Engineer: The target is the PTS HPr component phosphorylation site from Gemmiger: MVAHLLTASRAPGSTLDTGAEDAADCVRLFWRSFIMVKQVKVSNFTEVKGIVSAAAKCYNDVGVHDMKGSIADAKSILGMMSLDYSHPVKIVCEDERDLNSVVNAIKQ

The starting nanobody, with both chains numbered sequentially, is: DVQLQESGGGLVQAGGSLRLSCAASGSVSSFYAMGWWRQAPGKEREFVARIFLGSSTKLADSVKGRFTISIDSAENTLALQMNRLKPEDTAVYYCFAVTEDEYWGQGTQVTVSS

Folding the sequences together gives this model.
Amino acid sequence: MVAHLLTASRAPGSTLDTGAEDAADCVRLFWRSFIMVKQVKVSNFTEVKGIVSAAAKCYNDVGVHDMKGSIADAKSILGMMSLDYSHPVKIVCEDERDLNSVVNAIKQ
Amino acid sequence: DVQLQESGGGLVQAGGSLRLSCAASGSVSSFYAMGWWRQAPGKEREFVARIFLGSSTKLADSVKGRFTISIDSAENTLALQMNRLKPEDTAVYYCFAVTEDEYWGQGTQVTVSS
Repeated sequence: MVAHLLTASRAPGSTLDTGAEDAADCVRLFWRSFIMVKQVKVSNFTEVKGIVSAAAKCYNDVGVHDMKGSIADAKSILGMMSLDYSHPVKIVCEDERDLNSVVNAIKQ
Repeated sequence: DVQLQESGGGLVQAGGSLRLSCAASGSVSSFYAMGWWRQAPGKEREFVARIFLGSSTKLADSVKGRFTISIDSAENTLALQMNRLKPEDTAVYYCFAVTEDEYWGQGTQVTVSS
């Protein structure tokens, strides 16, 4: 109980933890929930399709959040096509396996 | 910086209904998740419900079938519809929202009389 509060007072007010470079460094954004975020650069439509395909195999929902504040369901190609890819986007998951699967689908 | 403000709490008879609202200073569609936790007197905070990516919902087993969580895009609010209320639902209800940071409201009291 108290440990969650003490941990929260040191972590939750910062976005620096979401800047971790590899998928194993995914951070928890919610002290009772495991929401994990990884920033990635999506460079072409093949990578967009790769994200959708990987997300479709995930047990849980996967989100993608662009710099303009739009969020899409990563399982929906139509939703994903509405995002702005001129800047890095954020993959948002509730399960580390799902996050790793989607991030690995983007690698060149 | 996001600010959250709950409303709609109050006193209600068992079997009654209440609708809680949570207004956000930013667009509710821009959060990864929004939801509700509650804390009853002498108990730890417990999860009630959350909505992920504006559409995917989860509810605690104790409220399934009685509570519904939703986003009201027109009013830019998160809502919790609470039906068939029981005395054990008496608690302070806290709104939360998640981006890279976590945001919490101040809480609204719900009291269910028998």

Analyst: All structures and binding changes here come from a prediction model, not from measurement.

Engineer: The binder's Ser29, in CDR1, only grazes target Gly69 and Ile71. Is predicted binding better after Ser29Lys, or not?

Analyst: Not better; essentially unchanged. The pose shifts, but lysine still only brushes Ile71, so its charge apparently finds no use. The starting design remains the baseline.

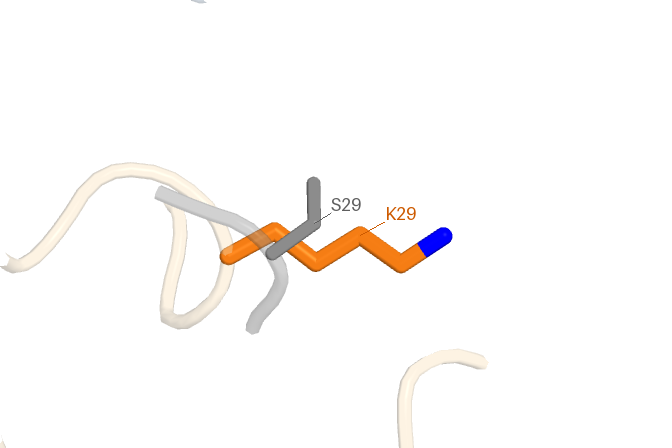
Ser29Lys, with no target residue near enough to draw; close-ups show old side chains in gray, new ones in orange and target residues in blue. Each close-up shows one of several predicted models, with close polar atoms joined by dashes; the text counts only contacts that most of the models share.

Engineer: In CDR2, Ser56 rests against target Asp61 and hydrogen-bonds to it. Would the Ser56Leu variant bind less well than the baseline?

Analyst: No, about as well in the model, so serine stays. Leucine touches Asp61 without the hydrogen bond. In the shifted pose, binder Arg50 gains a salt bridge to Asp61 and binder Phe52 meets target Val62, which may compensate.

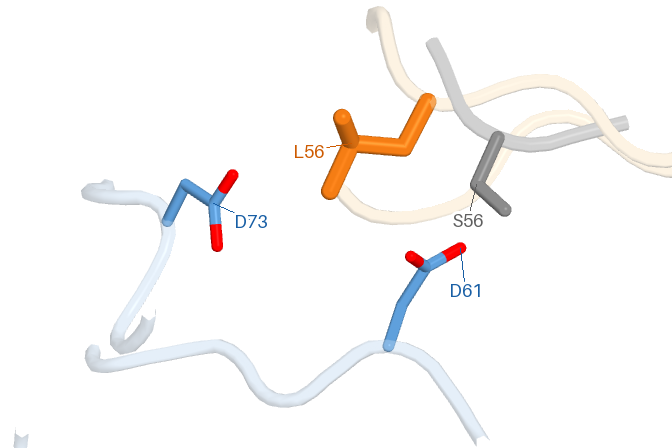
Ser56Leu beside target Asp61 and Asp73.

Engineer: Binder Leu53 lies against target Gly63 and Ile71, while Lys58 has no lasting contact. In CDR3, Glu102 touches target Leu29 and Trp31 and hydrogen-bonds to the Trp31 backbone. What happens to affinity with Leu53Tyr/Lys58Asn/Glu102Met?

Analyst: Predicted affinity falls, and the variant is dropped. It has no reliable pose to inspect. Methionine could not keep glutamate's hydrogen bond, and tyrosine may crowd the Gly63 surface, but neither is tested alone.

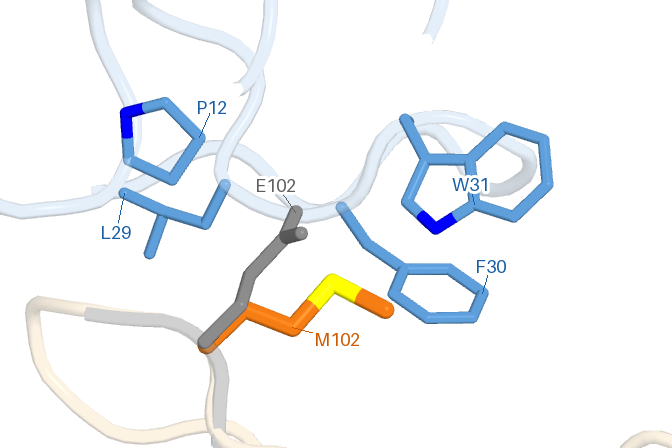
Glu102Met laid onto the baseline pose, with target Pro12, Leu29, Phe30 and Trp31.

Engineer: Tyr32, in CDR1, sits against target Ile35, Val37, His65 and Val92, hydrogen-bonding to His65. Binder Ser29 is peripheral, and Phe96 has no stable partner. Would Ser29Phe/Tyr32Lys/Phe96Trp make the binder better?

Analyst: Probably not; it looks worse, and the model cannot place it with confidence. Putting lysine's charge on a largely hydrophobic patch is a plausible cause, though the other mutations could contribute.

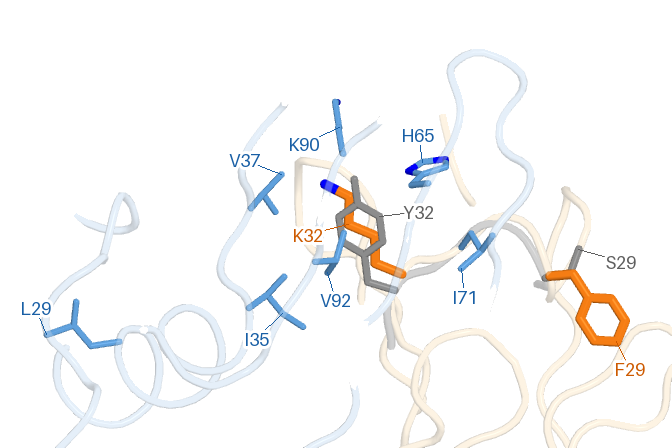
Tyr32Lys and Ser29Phe, with target residues including Ile35, Val37, His65 and Val92.

Engineer: Binder Ser56 bonds to target Asp61, Thr99 has no consistent contact, and Glu100 forms a salt bridge with target Lys90. Rank Ser56Arg/Thr99Trp/Glu100Gln against the baseline: which binds more strongly?

Analyst: Neither; they look equivalent in the prediction, so the baseline holds. Arg56 forms salt bridges with target Asp61 and Asp73, but comes close to the like charge of Lys75. Trp99 reaches target His65, while Gln100 loses Lys90. Gains and losses may cancel.

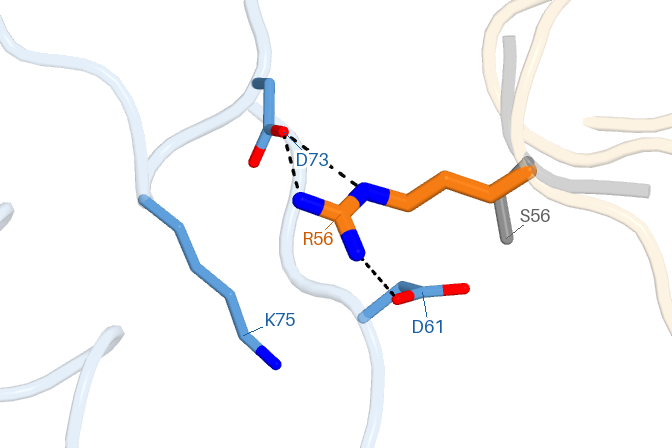
Ser56Arg with target Asp61, Asp73 and Lys75.

Engineer: Binder Tyr32 covers the patch around target Val37, Leu53 meets target Gly63 and Ile71, and Phe96 has no regular partner. Any binding benefit from Tyr32Asn/Leu53Asn/Phe96Met?

Analyst: None. It's a predicted liability, with no dependable pose, and is set aside. Small, polar asparagines probably cover those surfaces poorly, although the blame can't be divided among the mutations.

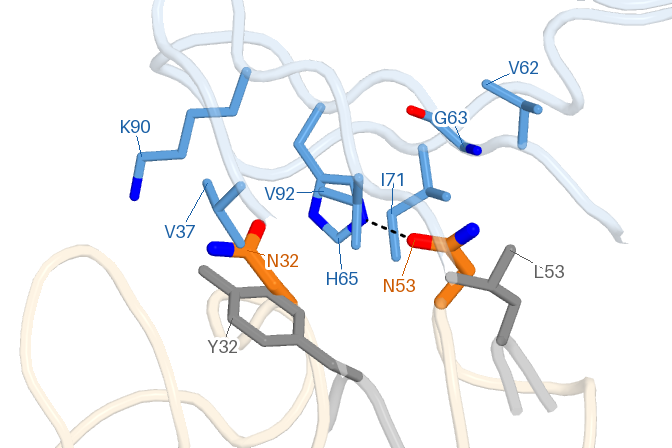
Tyr32Asn and Leu53Asn, with target residues including Val37, Gly63, His65, Ile71 and Val92.

Engineer: Binder Tyr32 combines packing on target Ile35, Val37 and Val92 with its bond to His65. Is binding better after Tyr32Trp alone, or not?

Analyst: Better, yes, by a large predicted margin, and this becomes the baseline. Tryptophan keeps the same partners, including the His65 hydrogen bond. Its broader ring probably covers the hydrophobic patch more fully while still offering a polar NH. The pose also shifts: binder Leu53 now meets target Asp61 and Val62, and binder Ser55 hydrogen-bonds to Asp61.

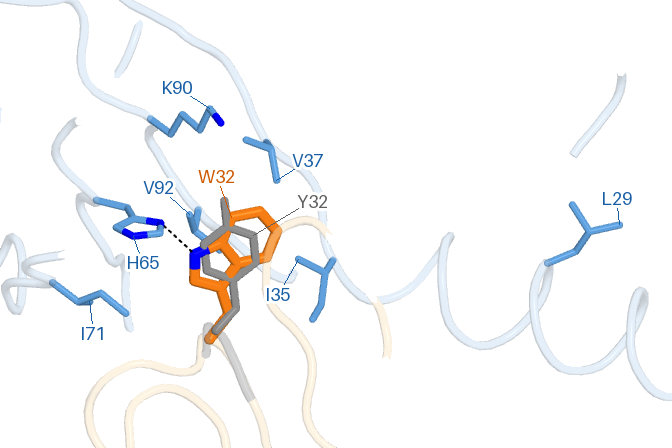
Tyr32Trp among target residues including Ile35, Val37, His65 and Val92.

Engineer: Phe52, in CDR2, lies across target Asp61, Val92, Cys93 and Glu94. Would the Phe52Val variant bind less well than the new baseline?

Analyst: Yes, far less well by prediction, and no trustworthy pose emerges. This single mutation shows that the position matters. Valine is hydrophobic too, but is probably too short to span the surface the ring covers.

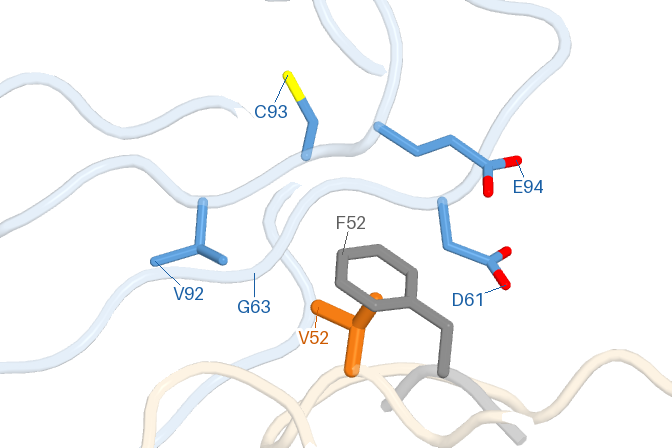
Phe52Val with target Asp61, Gly63, Val92, Cys93 and Glu94.

Engineer: At that same binder position, against target Asp61 and Val92 through Glu94, what happens to affinity with Phe52Trp?

Analyst: Computed affinity falls, though less than with valine, so phenylalanine stays. Tryptophan touches the same residues, but the pose moves. Binder Leu53 loses target Asp61 and Val62, and Ser55 loses its hydrogen bond. The bulkier ring seems to displace its CDR2 neighbors.

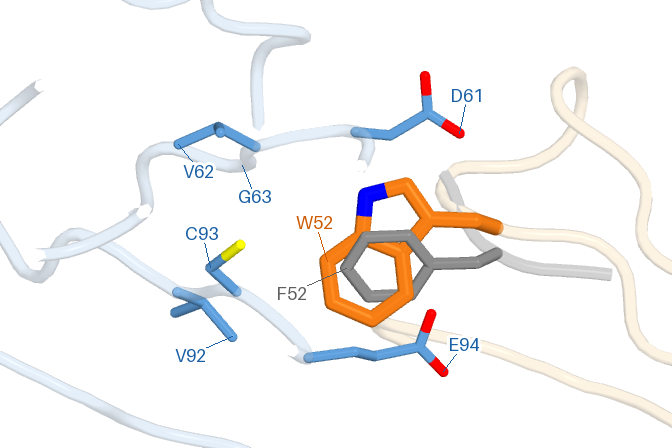
Phe52Trp with target Asp61, Val62, Gly63, Val92, Cys93 and Glu94.

Engineer: Binder Arg50 rests on target Trp31 and forms a salt bridge with Glu94. Phe52 also meets Glu94, and Ser29 skims target Ile71. Would Ser29Arg/Arg50Phe/Phe52Tyr make the binder better?

Analyst: Probably not; it looks much worse and yields no credible pose. Phenylalanine at 50 offers Glu94 no polar partner, and an added hydroxyl may not fit at 52. Either is a possible explanation for discarding this variant.

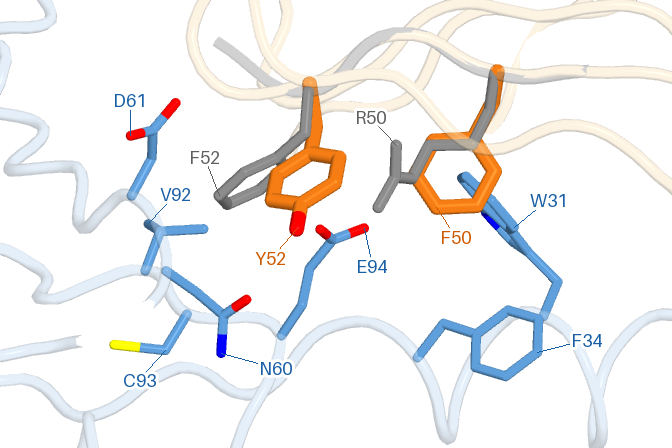
Phe52Tyr and Arg50Phe laid onto the baseline pose, with target residues including Trp31, Phe34, Asp61 and Glu94.

Engineer: In the current baseline, binder Phe96 leans on target Trp31. Rank Phe96Glu against it: which binds more strongly?

Analyst: Neither; the predictions look equivalent, and Phe96 stays. The pose adjusts, and glutamate only just reaches target Phe30. The aromatic contact with Trp31 appears dispensable.

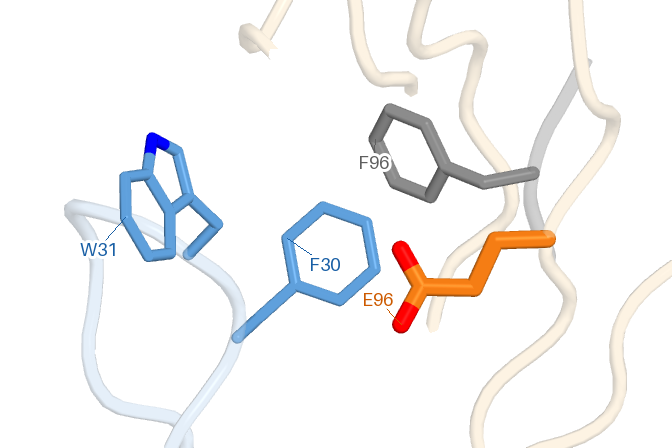
Phe96Glu near target Phe30 and Trp31.

Engineer: Binder Trp32 covers target Ile35, Val37, His65 and Val92, Phe52 spans Asp61 and Val92 through Glu94, and Ser55 bonds to Asp61. Any binding benefit from Trp32Phe/Phe52Asn/Ser55Tyr?

Analyst: None. It's a severe predicted liability, and the binder docks differently. Phe32 loses Ile35 and the His65 hydrogen bond, while Asn52 merely grazes Ile35. Tyr55 lies against target Asp61, Val62, Gly63 and Asp73, evidently without making up the loss. Weakening both aromatic anchors together is the likely problem.

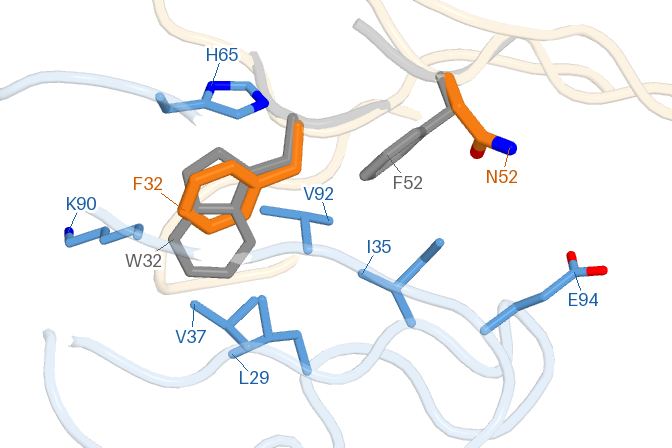
Trp32Phe and Phe52Asn, with the baseline binder laid onto the new pose and target residues including Ile35, Val37, His65, Val92 and Glu94.

Engineer: Binder Arg50 pairs with target Glu94 and, like Phe96, touches Trp31. Glu102 now only brushes target Arg28 and Trp31. Is binding better after Arg50Leu/Phe96Ile/Glu102Ile, or not?

Analyst: Not. It's predicted to be much worse, with no convincing pose, so the baseline stands. Again a nonpolar residue at 50 would leave Glu94 without its partner. That is suggestive, but the two isoleucines come with it.

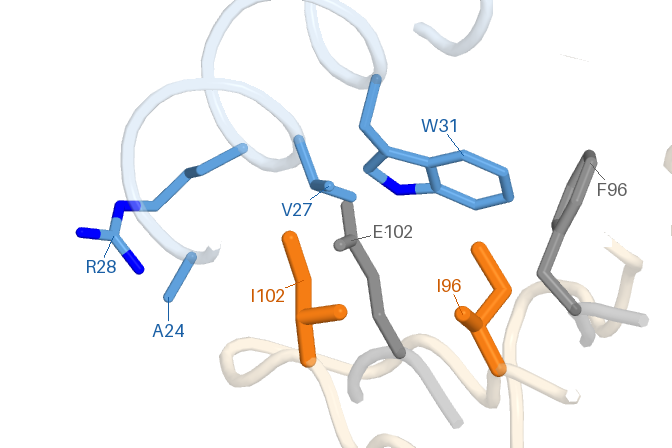
Glu102Ile and Phe96Ile near target Ala24, Val27, Arg28 and Trp31.

Engineer: Binder Phe96 still rests on target Trp31. Would the Phe96Arg variant bind less well than the baseline?

Analyst: No, about as well in the model, and it isn't adopted. After a shift in pose, arginine makes only glancing contact with target Ser9. Since either charge is tolerated, this position probably contributes little.

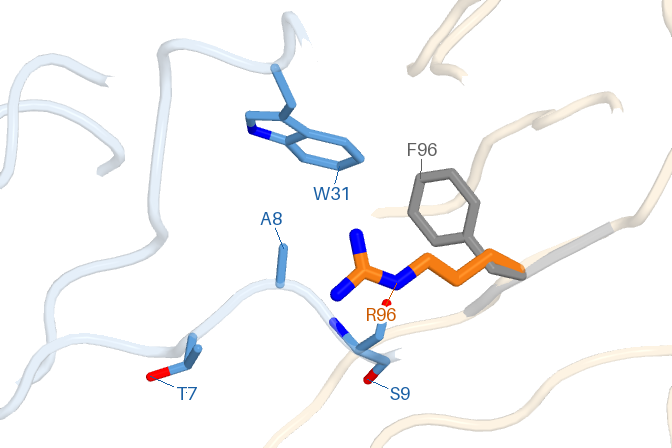
Phe96Arg, with the baseline binder laid onto the new pose and target Thr7, Ala8, Ser9 and Trp31.

Engineer: Binder Ser29 skims target Ile71, Ser56 now hardly reaches Asp61, and Glu100 pairs with Lys90. What happens to affinity with Ser29His/Ser56His/Glu100Asp?

Analyst: Predicted affinity rises, and all three mutations enter the baseline. His29 remains peripheral, His56 hydrogen-bonds to target Asp61 and Asp73, and Asp100 keeps the Lys90 salt bridge on a shorter side chain. Binder Phe47 picks up target Trp31, while Ser55 and Leu53 let go of Asp61 and Phe52 loses Cys93. The bonds from His56 could explain the gain, but no variant isolates that mutation.

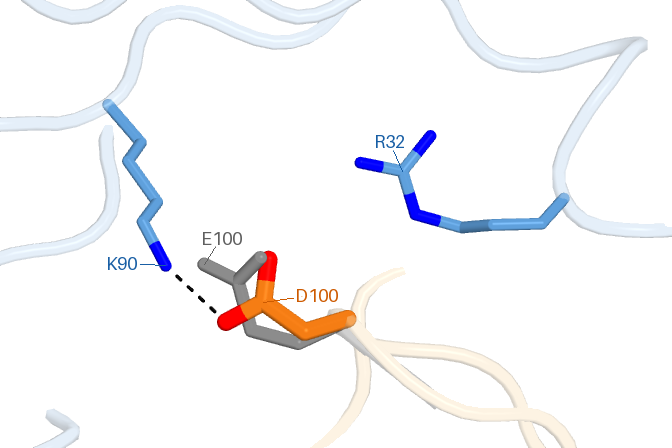
Glu100Asp, with the previous binder laid onto the new pose and target Arg32 and Lys90.

Engineer: Binder Ser30 grazes target Ile71, Asp100 holds Lys90, and Tyr103 has no persistent contact. Would Ser30Val/Asp100Gln/Tyr103Val make the binder better?

Analyst: Probably not; it looks far worse and is not kept. Val30 settles against target Gly69 and Ile71, and Val103 still has no partner. Gln100 gives up Lys90 for a backbone hydrogen bond with target Arg32. The lost salt bridge may matter, but glutamine here was tolerated in an earlier combination, so the contacts don't fully explain the drop.

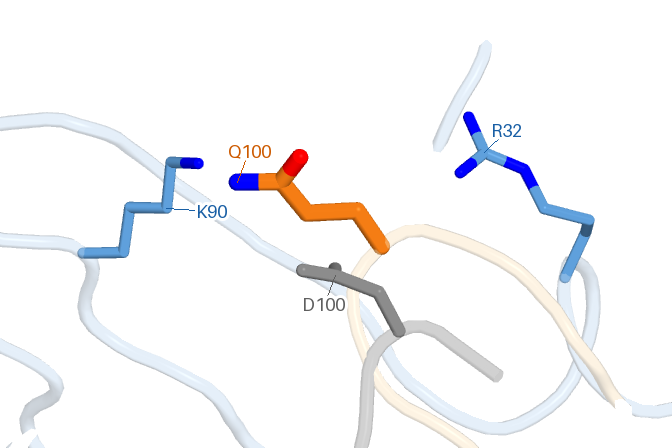
Asp100Gln with target Arg32 and Lys90.

Engineer: Binder Arg50 still forms its salt bridge with target Glu94. Rank Arg50His against the baseline: which binds more strongly?

Analyst: The variant appears stronger in the prediction and becomes the baseline. Histidine hydrogen-bonds to Glu94 and sets its ring against target Phe34. As the pose shifts, binder Trp32 trades target Arg32 for Trp31, and Phe52 gains Ile35 and Cys93, though Phe47 loses Trp31 and His56 stops packing on Asp61. A compact ring that keeps a polar link to Glu94 seems to fit better than arginine.

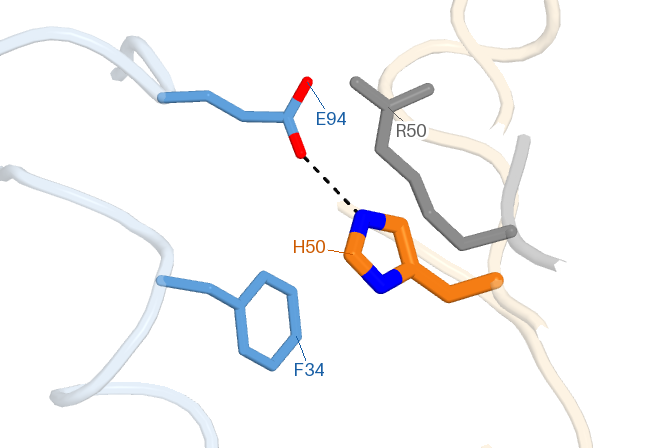
Arg50His with target Phe34 and Glu94.

Engineer: Which design comes out best overall?

Analyst: That last variant, which carries Ser29His/Tyr32Trp/Arg50His/Ser56His/Glu100Asp. It is predicted to bind far better than the start, with a confidently modelled interface.

Its sequence is: DVQLQESGGGLVQAGGSLRLSCAASGSVHSFWAMGWWRQAPGKEREFVAHIFLGSHTKLADSVKGRFTISIDSAENTLALQMNRLKPEDTAVYYCFAVTDDEYWGQGTQVTVSS

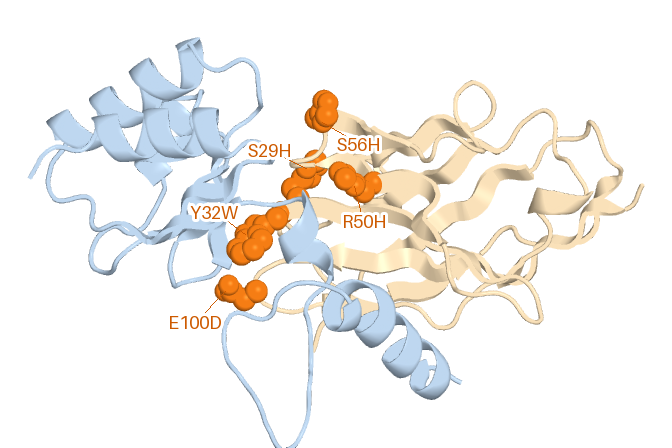
The whole final complex, with the target in pale blue, the binder in pale orange and side chains that differ from the start as orange spheres.

Engineer: So what does this target want from a binder?

Analyst: The predictions favor two aromatic anchors of the right size. At binder position 32, tryptophan covers target Ile35, Val37 and Val92 while hydrogen-bonding to His65. At 52, phenylalanine spans Asp61 and Val92 through Glu94, outperforming both a smaller and a larger side chain. At 50, they favor histidine, which serves both Phe34 and Glu94.

Around that core, the final model has binder His56 bonding to target Glu94, Ser55 to Asp61 and Asp100 to Lys90, with Leu53 against Asp61 through Gly63. Binder Trp37, Val98 and Trp104 gather around target Phe30. These contacts look useful, but their separate contributions are unproven. Binder positions 29 and 96 appear tolerant.

The predictions argue against resizing Phe52. Less firmly, because the evidence comes from combined mutations, they also disfavor non-aromatic polar residues at 32 and purely hydrophobic ones at 50.